Scientist: What is the target, and where does the binder sit?

Colleague: It is a cyclic nucleotide-binding domain-containing protein from Micrococcales, possibly just one domain of it. The binder, a nanobody, sits mostly against beta strands, where acidic side chains lie near a hydrophobic patch, and it also reaches neighbouring loops.

Scientist: Here are the sequences, each numbered sequentially rather than by an antibody scheme.

Target: MPPDLDLYWQNYDRTLATIRAERPSTFAGLKLILDRFEPPSSGDAFFPGGADDTLALALMSAGWSVDFEEADYLYTAVHPKSGAVIQHVEGDLYCLLEGTVPSATDSPRSH

Starting nanobody: QVQLQESGGGLVQAGGSLRLSCAVSGITVSRAILYWYRQAPGKQRELVAIILRSGVAAYADSAKGRFTISRDNTKNTVYLQMDNLKPEDTAVYYCNAFRRRTNYWGQGTQVTVSS

How do they meet, and what kind of evidence is this?

Colleague: Every structure and outcome here comes from computation, and no affinity is measured. The nanobody's CDR2 covers target S65, D67, T76, V78, G83 and V85, while I33 in CDR1 also meets D67. CDR3 lies by target E69, E70, L74, Q87 and E90. From the framework, L47 touches target L97, and K64 hydrogen-bonds to target S82 and T100.

Scientist: Each mutant is compared with the working design, the best so far. What does R100Q in the nanobody's CDR3 do?

Colleague: It brings a large predicted gain and becomes the working design. Glutamine keeps the backbone hydrogen bond to target E69 but gives up arginine's salt bridge with target E70. Elsewhere, nanobody I50 picks up contact with target V78. The salt bridge is evidently dispensable, and the smaller, neutral side chain may let the interface settle better.

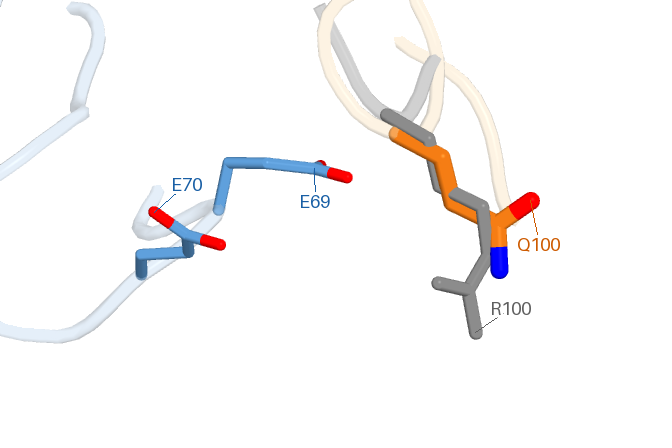
R100Q beside target E69 and E70, with the old side chain gray, the new one orange and target residues blue. These views use one predicted model apiece and draw its polar contacts as dashes; the text goes by what most predictions agree on, which may be fewer bonds.

Scientist: What about R53Y, in CDR2?

Colleague: Predicted affinity falls sharply, so R53 stays. The arginine lies against target D67, makes a backbone hydrogen bond to it, and forms salt bridges with D67 and E69. With tyrosine, the nanobody has no reliable placement. A neutral ring cannot pair with those carboxylates, which probably explains the loss.

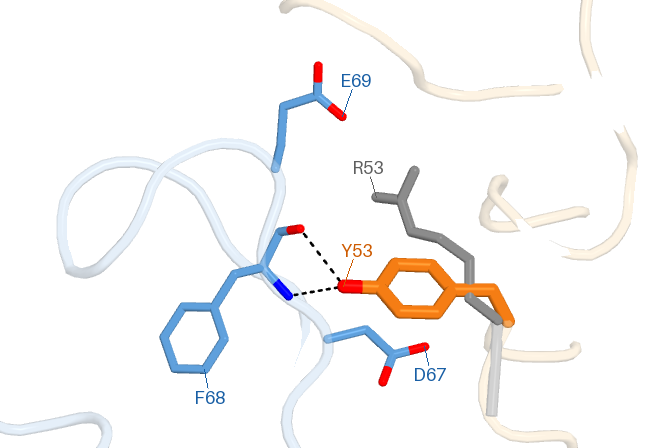
R53Y with target D67, F68 and E69.

Scientist: And Y35N, in CDR1?

Colleague: That gives a predicted gain and joins the working design. Tyrosine only grazes target T76, Q87 and L96, and asparagine makes no lasting contact. Meanwhile nanobody R101 gains a backbone hydrogen bond to target E69, and I50 loses its contact with target V78. Any benefit seems indirect, perhaps a small shift in how the nanobody sits.

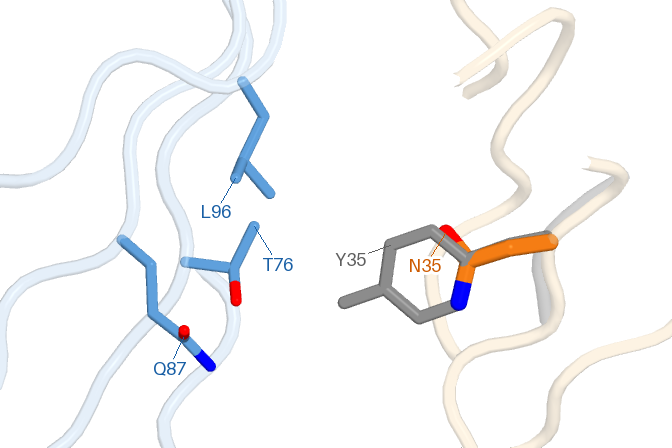
Y35N with target T76, Q87 and L96.

Scientist: How does I50K in CDR2 fare?

Colleague: The predicted loss is large, and I50 is kept. Isoleucine rests against target V85, whereas the lysine mutant yields no trustworthy complex. Burying a charge against this hydrophobic patch is likely to be costly.

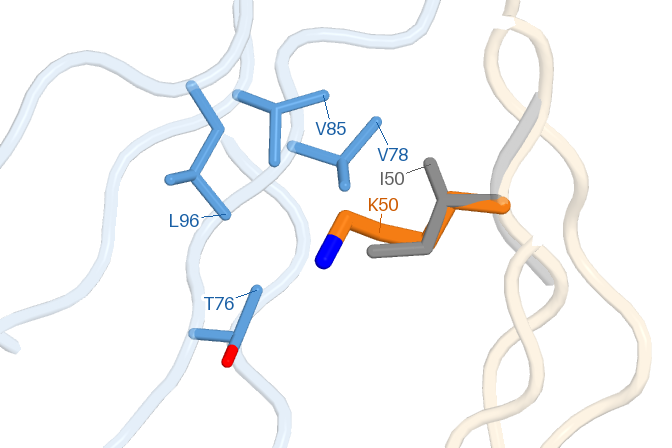
I50K laid onto the earlier design's pose, with target T76, V78, V85 and L96.

Scientist: Back in CDR3, what happens with R101G?

Colleague: Predicted affinity is essentially unchanged, and the working design keeps R101. Arginine makes a backbone hydrogen bond to target E69, lies along E70 and L74, and forms a salt bridge with E70. Glycine merely brushes E69 and L74. So those contacts appear to add little overall, perhaps because an exposed salt bridge competes with water.

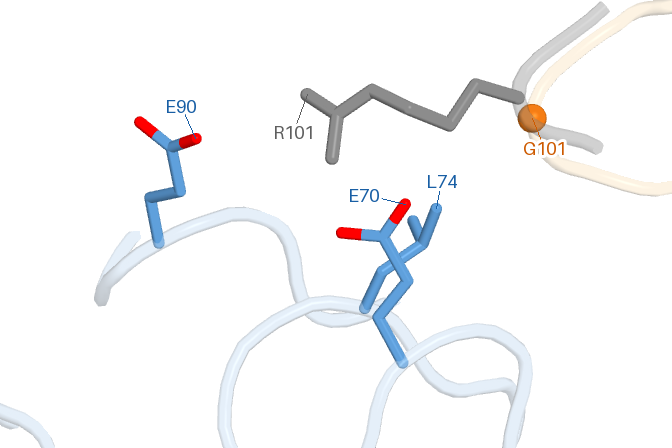
R101G with target E70, L74 and E90.

Scientist: What does I33L do in CDR1?

Colleague: It causes a large predicted loss and is dropped. Isoleucine touches target D67 and T76, but leucine keeps only T76, and nanobody L52 loses its own contact with T76. The two isomers are similarly hydrophobic, so shape is the likely cause: isoleucine branches closer to the backbone and may support the neighbouring packing better.

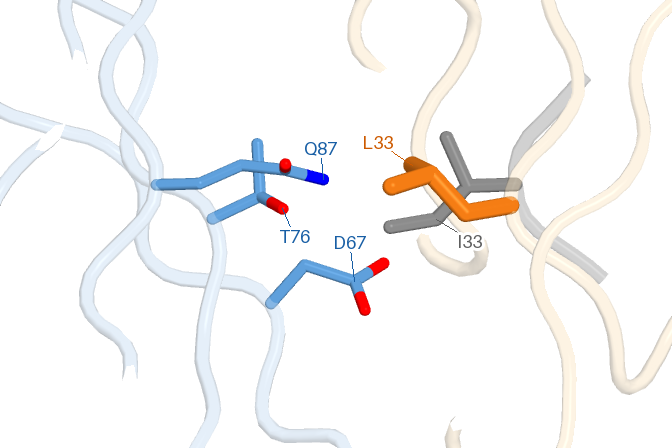
I33L with target D67, T76 and Q87.

Scientist: Suppose position 50 loses its side chain, with I50G?

Colleague: Predicted affinity drops steeply, so isoleucine remains. Glycine has nothing to place against target V85, and the complex becomes uncertain. No charge is introduced here, which suggests that the hydrophobic filling itself matters.

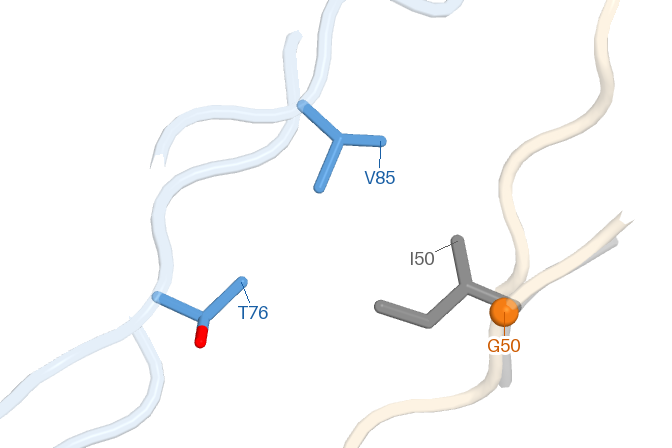
I50G with target T76 and V85.

Scientist: What about L52R, also in CDR2?

Colleague: A large predicted loss leaves L52 in place. Leucine nestles among target S65, D67, T76 and V78, while the arginine mutant finds no dependable binding position. Although D67 offers an opposite charge, nanobody R53 already pairs with it, and a long, charged side chain probably fits this snug spot poorly.

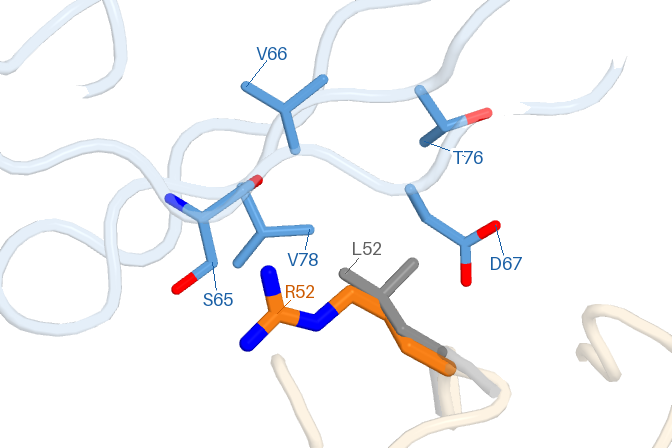
L52R laid onto the earlier design's pose, with target S65, V66, D67, T76 and V78.

Scientist: How does Q100Y in CDR3 compare?

Colleague: Predicted affinity falls a long way, and glutamine is retained. Tyrosine preserves the backbone hydrogen bond to target E69. However, nanobody R101 loses its backbone bond to E69, and K64 loses its hydrogen bond to target T100. The ring may shift the whole nanobody. Both arginine and tyrosine do worse than glutamine here, hinting that size matters.

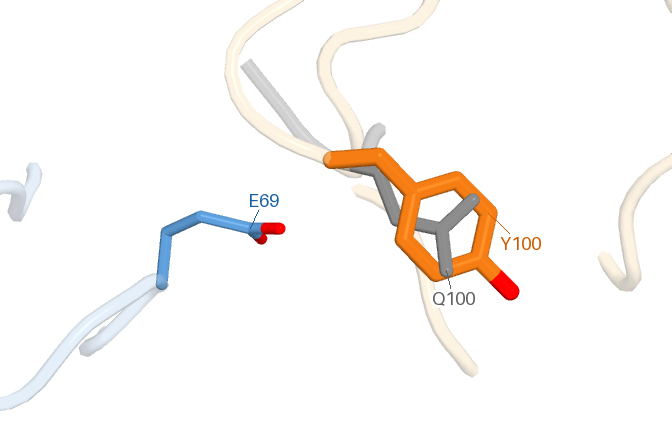
Q100Y with target E69.

Scientist: And V56D, in CDR2?

Colleague: The mutant shows a large predicted loss and is set aside. Valine sits against target S65 and V78; with aspartate, no convincing arrangement emerges. A carboxylate is a poor partner for V78, and the acidic target may repel it as well.

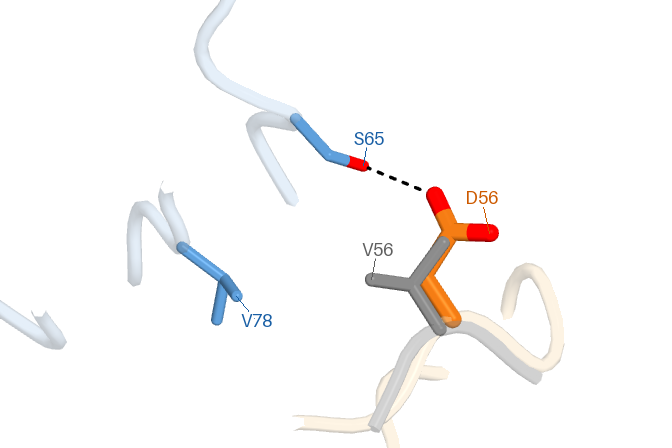
V56D with target S65 and V78.

Scientist: What comes of R31S, in CDR1?

Colleague: Predicted affinity rises, and S31 enters the working design alongside N35 and Q100. Neither arginine nor serine holds a steady contact with the target, so the contacts do not explain this gain. An effect on the loop's conformation is possible, but that is a guess.

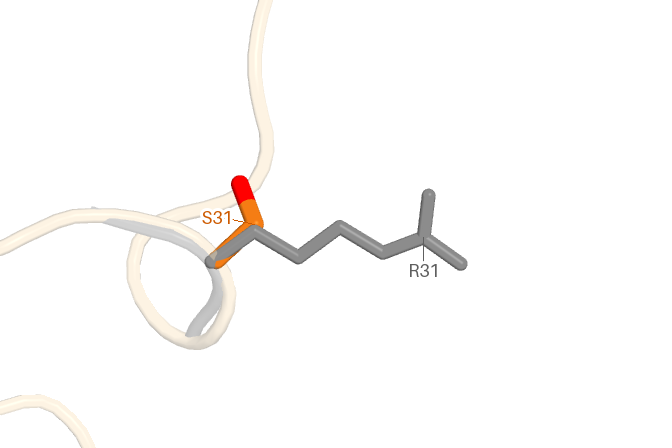
R31S, with no target residue close enough to be drawn.

Scientist: With S31 in place, what does R53Y do?

Colleague: Again the predicted loss is large, and arginine stays. R53 still has its backbone hydrogen bond and packing with target D67 and its salt bridges to D67 and E69, while tyrosine again leaves the placement unresolved. The intervening mutations do not relieve the dependence on this residue.

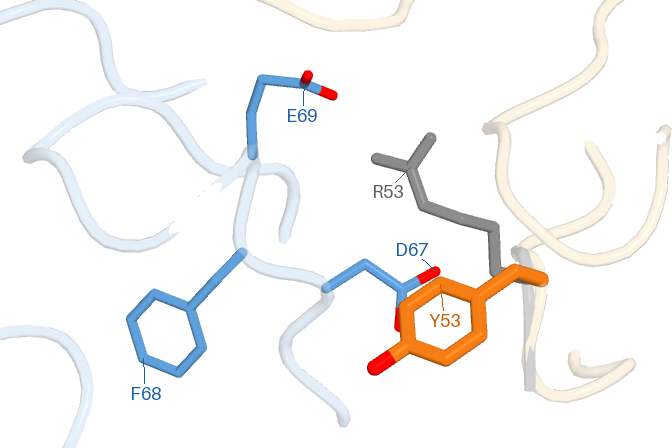
R53Y with target D67, F68 and E69.

Scientist: And R53G at the same position?

Colleague: Predicted affinity falls heavily here too, so the working design is unchanged. Glycine removes the side chain that pairs with target D67 and E69, and no credible complex results. Since both a bulky and a minimal replacement fare badly, the missing positive charge and reach are the likeliest common cause.

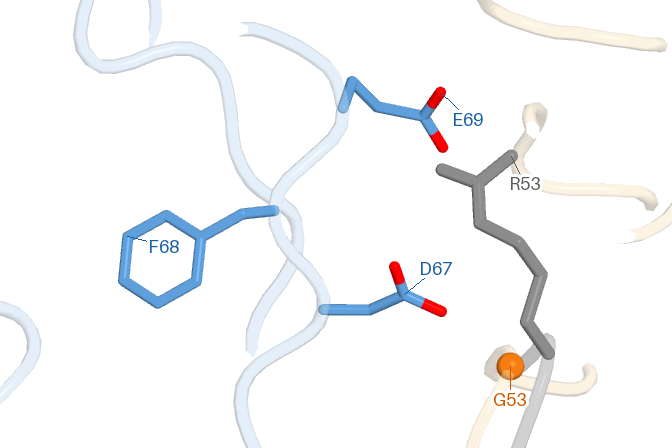
R53G with target D67, F68 and E69.

Scientist: What about R99Y, in CDR3?

Colleague: The prediction is about level, and R99 is kept. Arginine and tyrosine each just skim target E69, although in the mutant nanobody L47 loses contact with target L96. Being near an acidic residue does not seem enough to make an arginine useful.

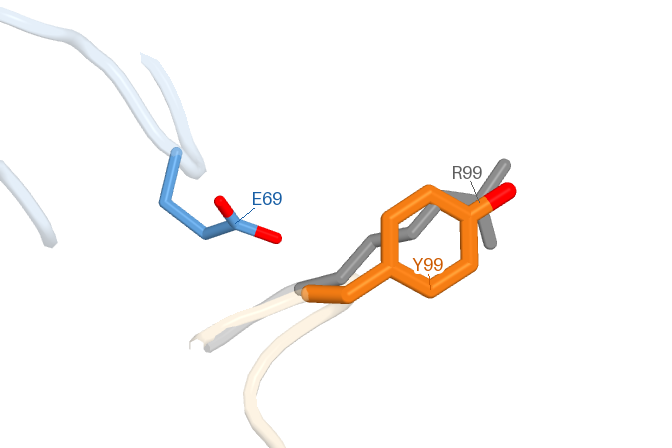
R99Y with target E69.

Scientist: What if N35Y restores the original tyrosine in CDR1?

Colleague: Predicted affinity hardly moves, and N35 stays. Asparagine has no lasting target contact, and tyrosine only lightly touches target T76 and L96. This tempers the earlier result: asparagine's advantage does not show with S31 present, so it may be marginal or depend on context.

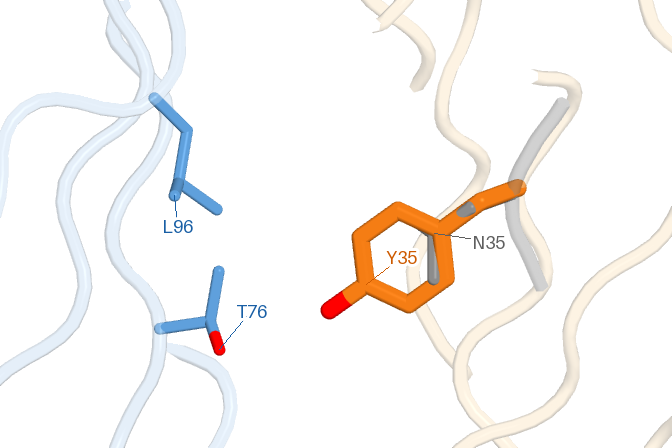
N35Y with target T76 and L96.

Scientist: How does I50R fare in CDR2?

Colleague: It gives a large predicted loss and is not adopted. Isoleucine's contact with target V85 gives way to a complex that cannot be placed reliably. As with lysine, a long, charged side chain seems ill suited to this patch, even on an acidic target.

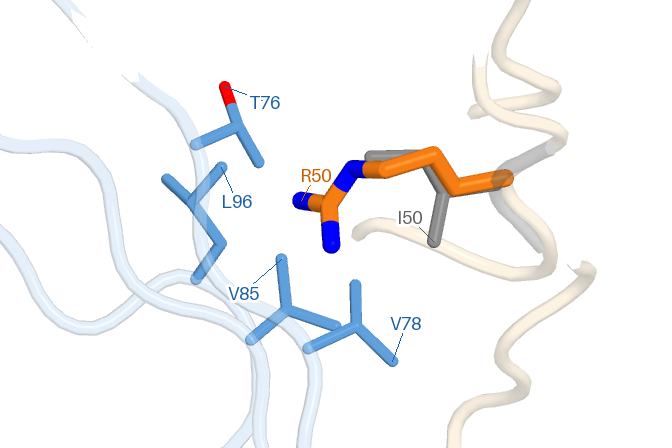
I50R laid onto the earlier design's pose, with target T76, V78, V85 and L96.

Scientist: And I50W?

Colleague: Predicted affinity is far lower, so I50 remains. Tryptophan is hydrophobic, yet this mutant also lacks a dependable position on the target. Its ring is probably too large for the space isoleucine fills beside target V85. Together with glycine, lysine and arginine, it suggests that size and chemistry must both match.

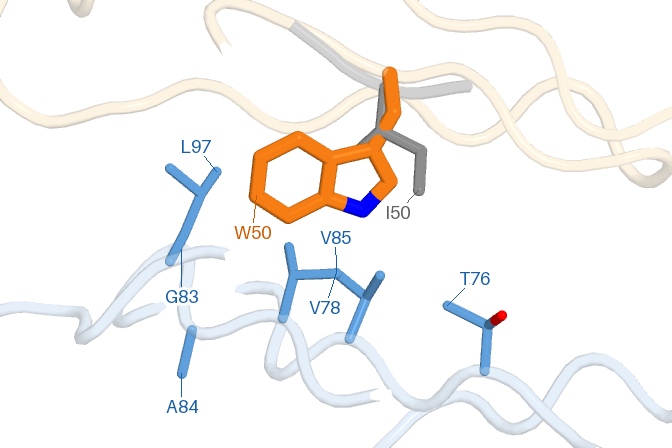
I50W with target T76, V78, G83, A84, V85 and L97.

Scientist: Which design comes out best overall?

Colleague: The one carrying R31S, Y35N and R100Q. It shows a large predicted gain over the start, with R100Q the biggest step, and its interface is modelled with confidence.

Final nanobody: QVQLQESGGGLVQAGGSLRLSCAVSGITVSSAILNWYRQAPGKQRELVAIILRSGVAAYADSAKGRFTISRDNTKNTVYLQMDNLKPEDTAVYYCNAFRQRTNYWGQGTQVTVSS

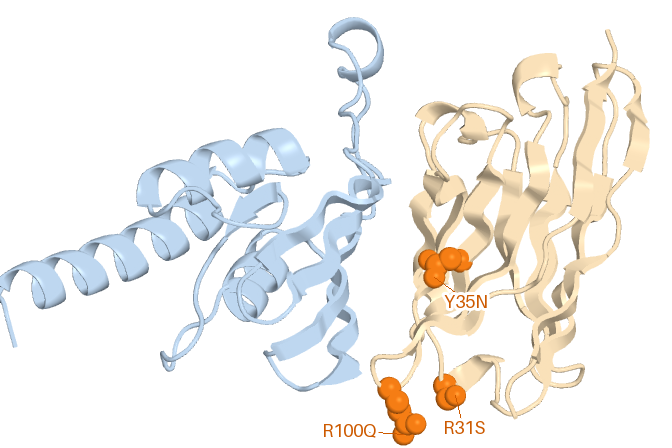
The whole final complex, with the target pale blue, the nanobody pale orange and side chains that differ from the start as orange spheres.

Scientist: So what does this target want from a binder?

Colleague: The predictions favor closely fitted aliphatic side chains over the strands: nanobody I50 against target V85, L52 among D67, T76 and V78, V56 by S65 and V78, and I33 by D67. Beside these, they favor arginine at nanobody position 53, paired with target D67 and E69. At position 100 they prefer glutamine to arginine or tyrosine, with its backbone bonded to target E69.

Nanobody positions 35, 99 and 101 look more tolerant, and serine is preferred to arginine at 31 for no visible reason. Nanobody L47, A58, D61, K64 and F98 also contact the target, but no mutation tests them.

The predictions argue against charges at nanobody positions 50, 52 and 56, against emptying or overfilling position 50, and against even a swap to leucine at 33. They also give no support to placing arginine wherever the target is acidic: the salt bridges to target E70 appear expendable, while the pairing of R53 with target D67 and E69 is the one to preserve.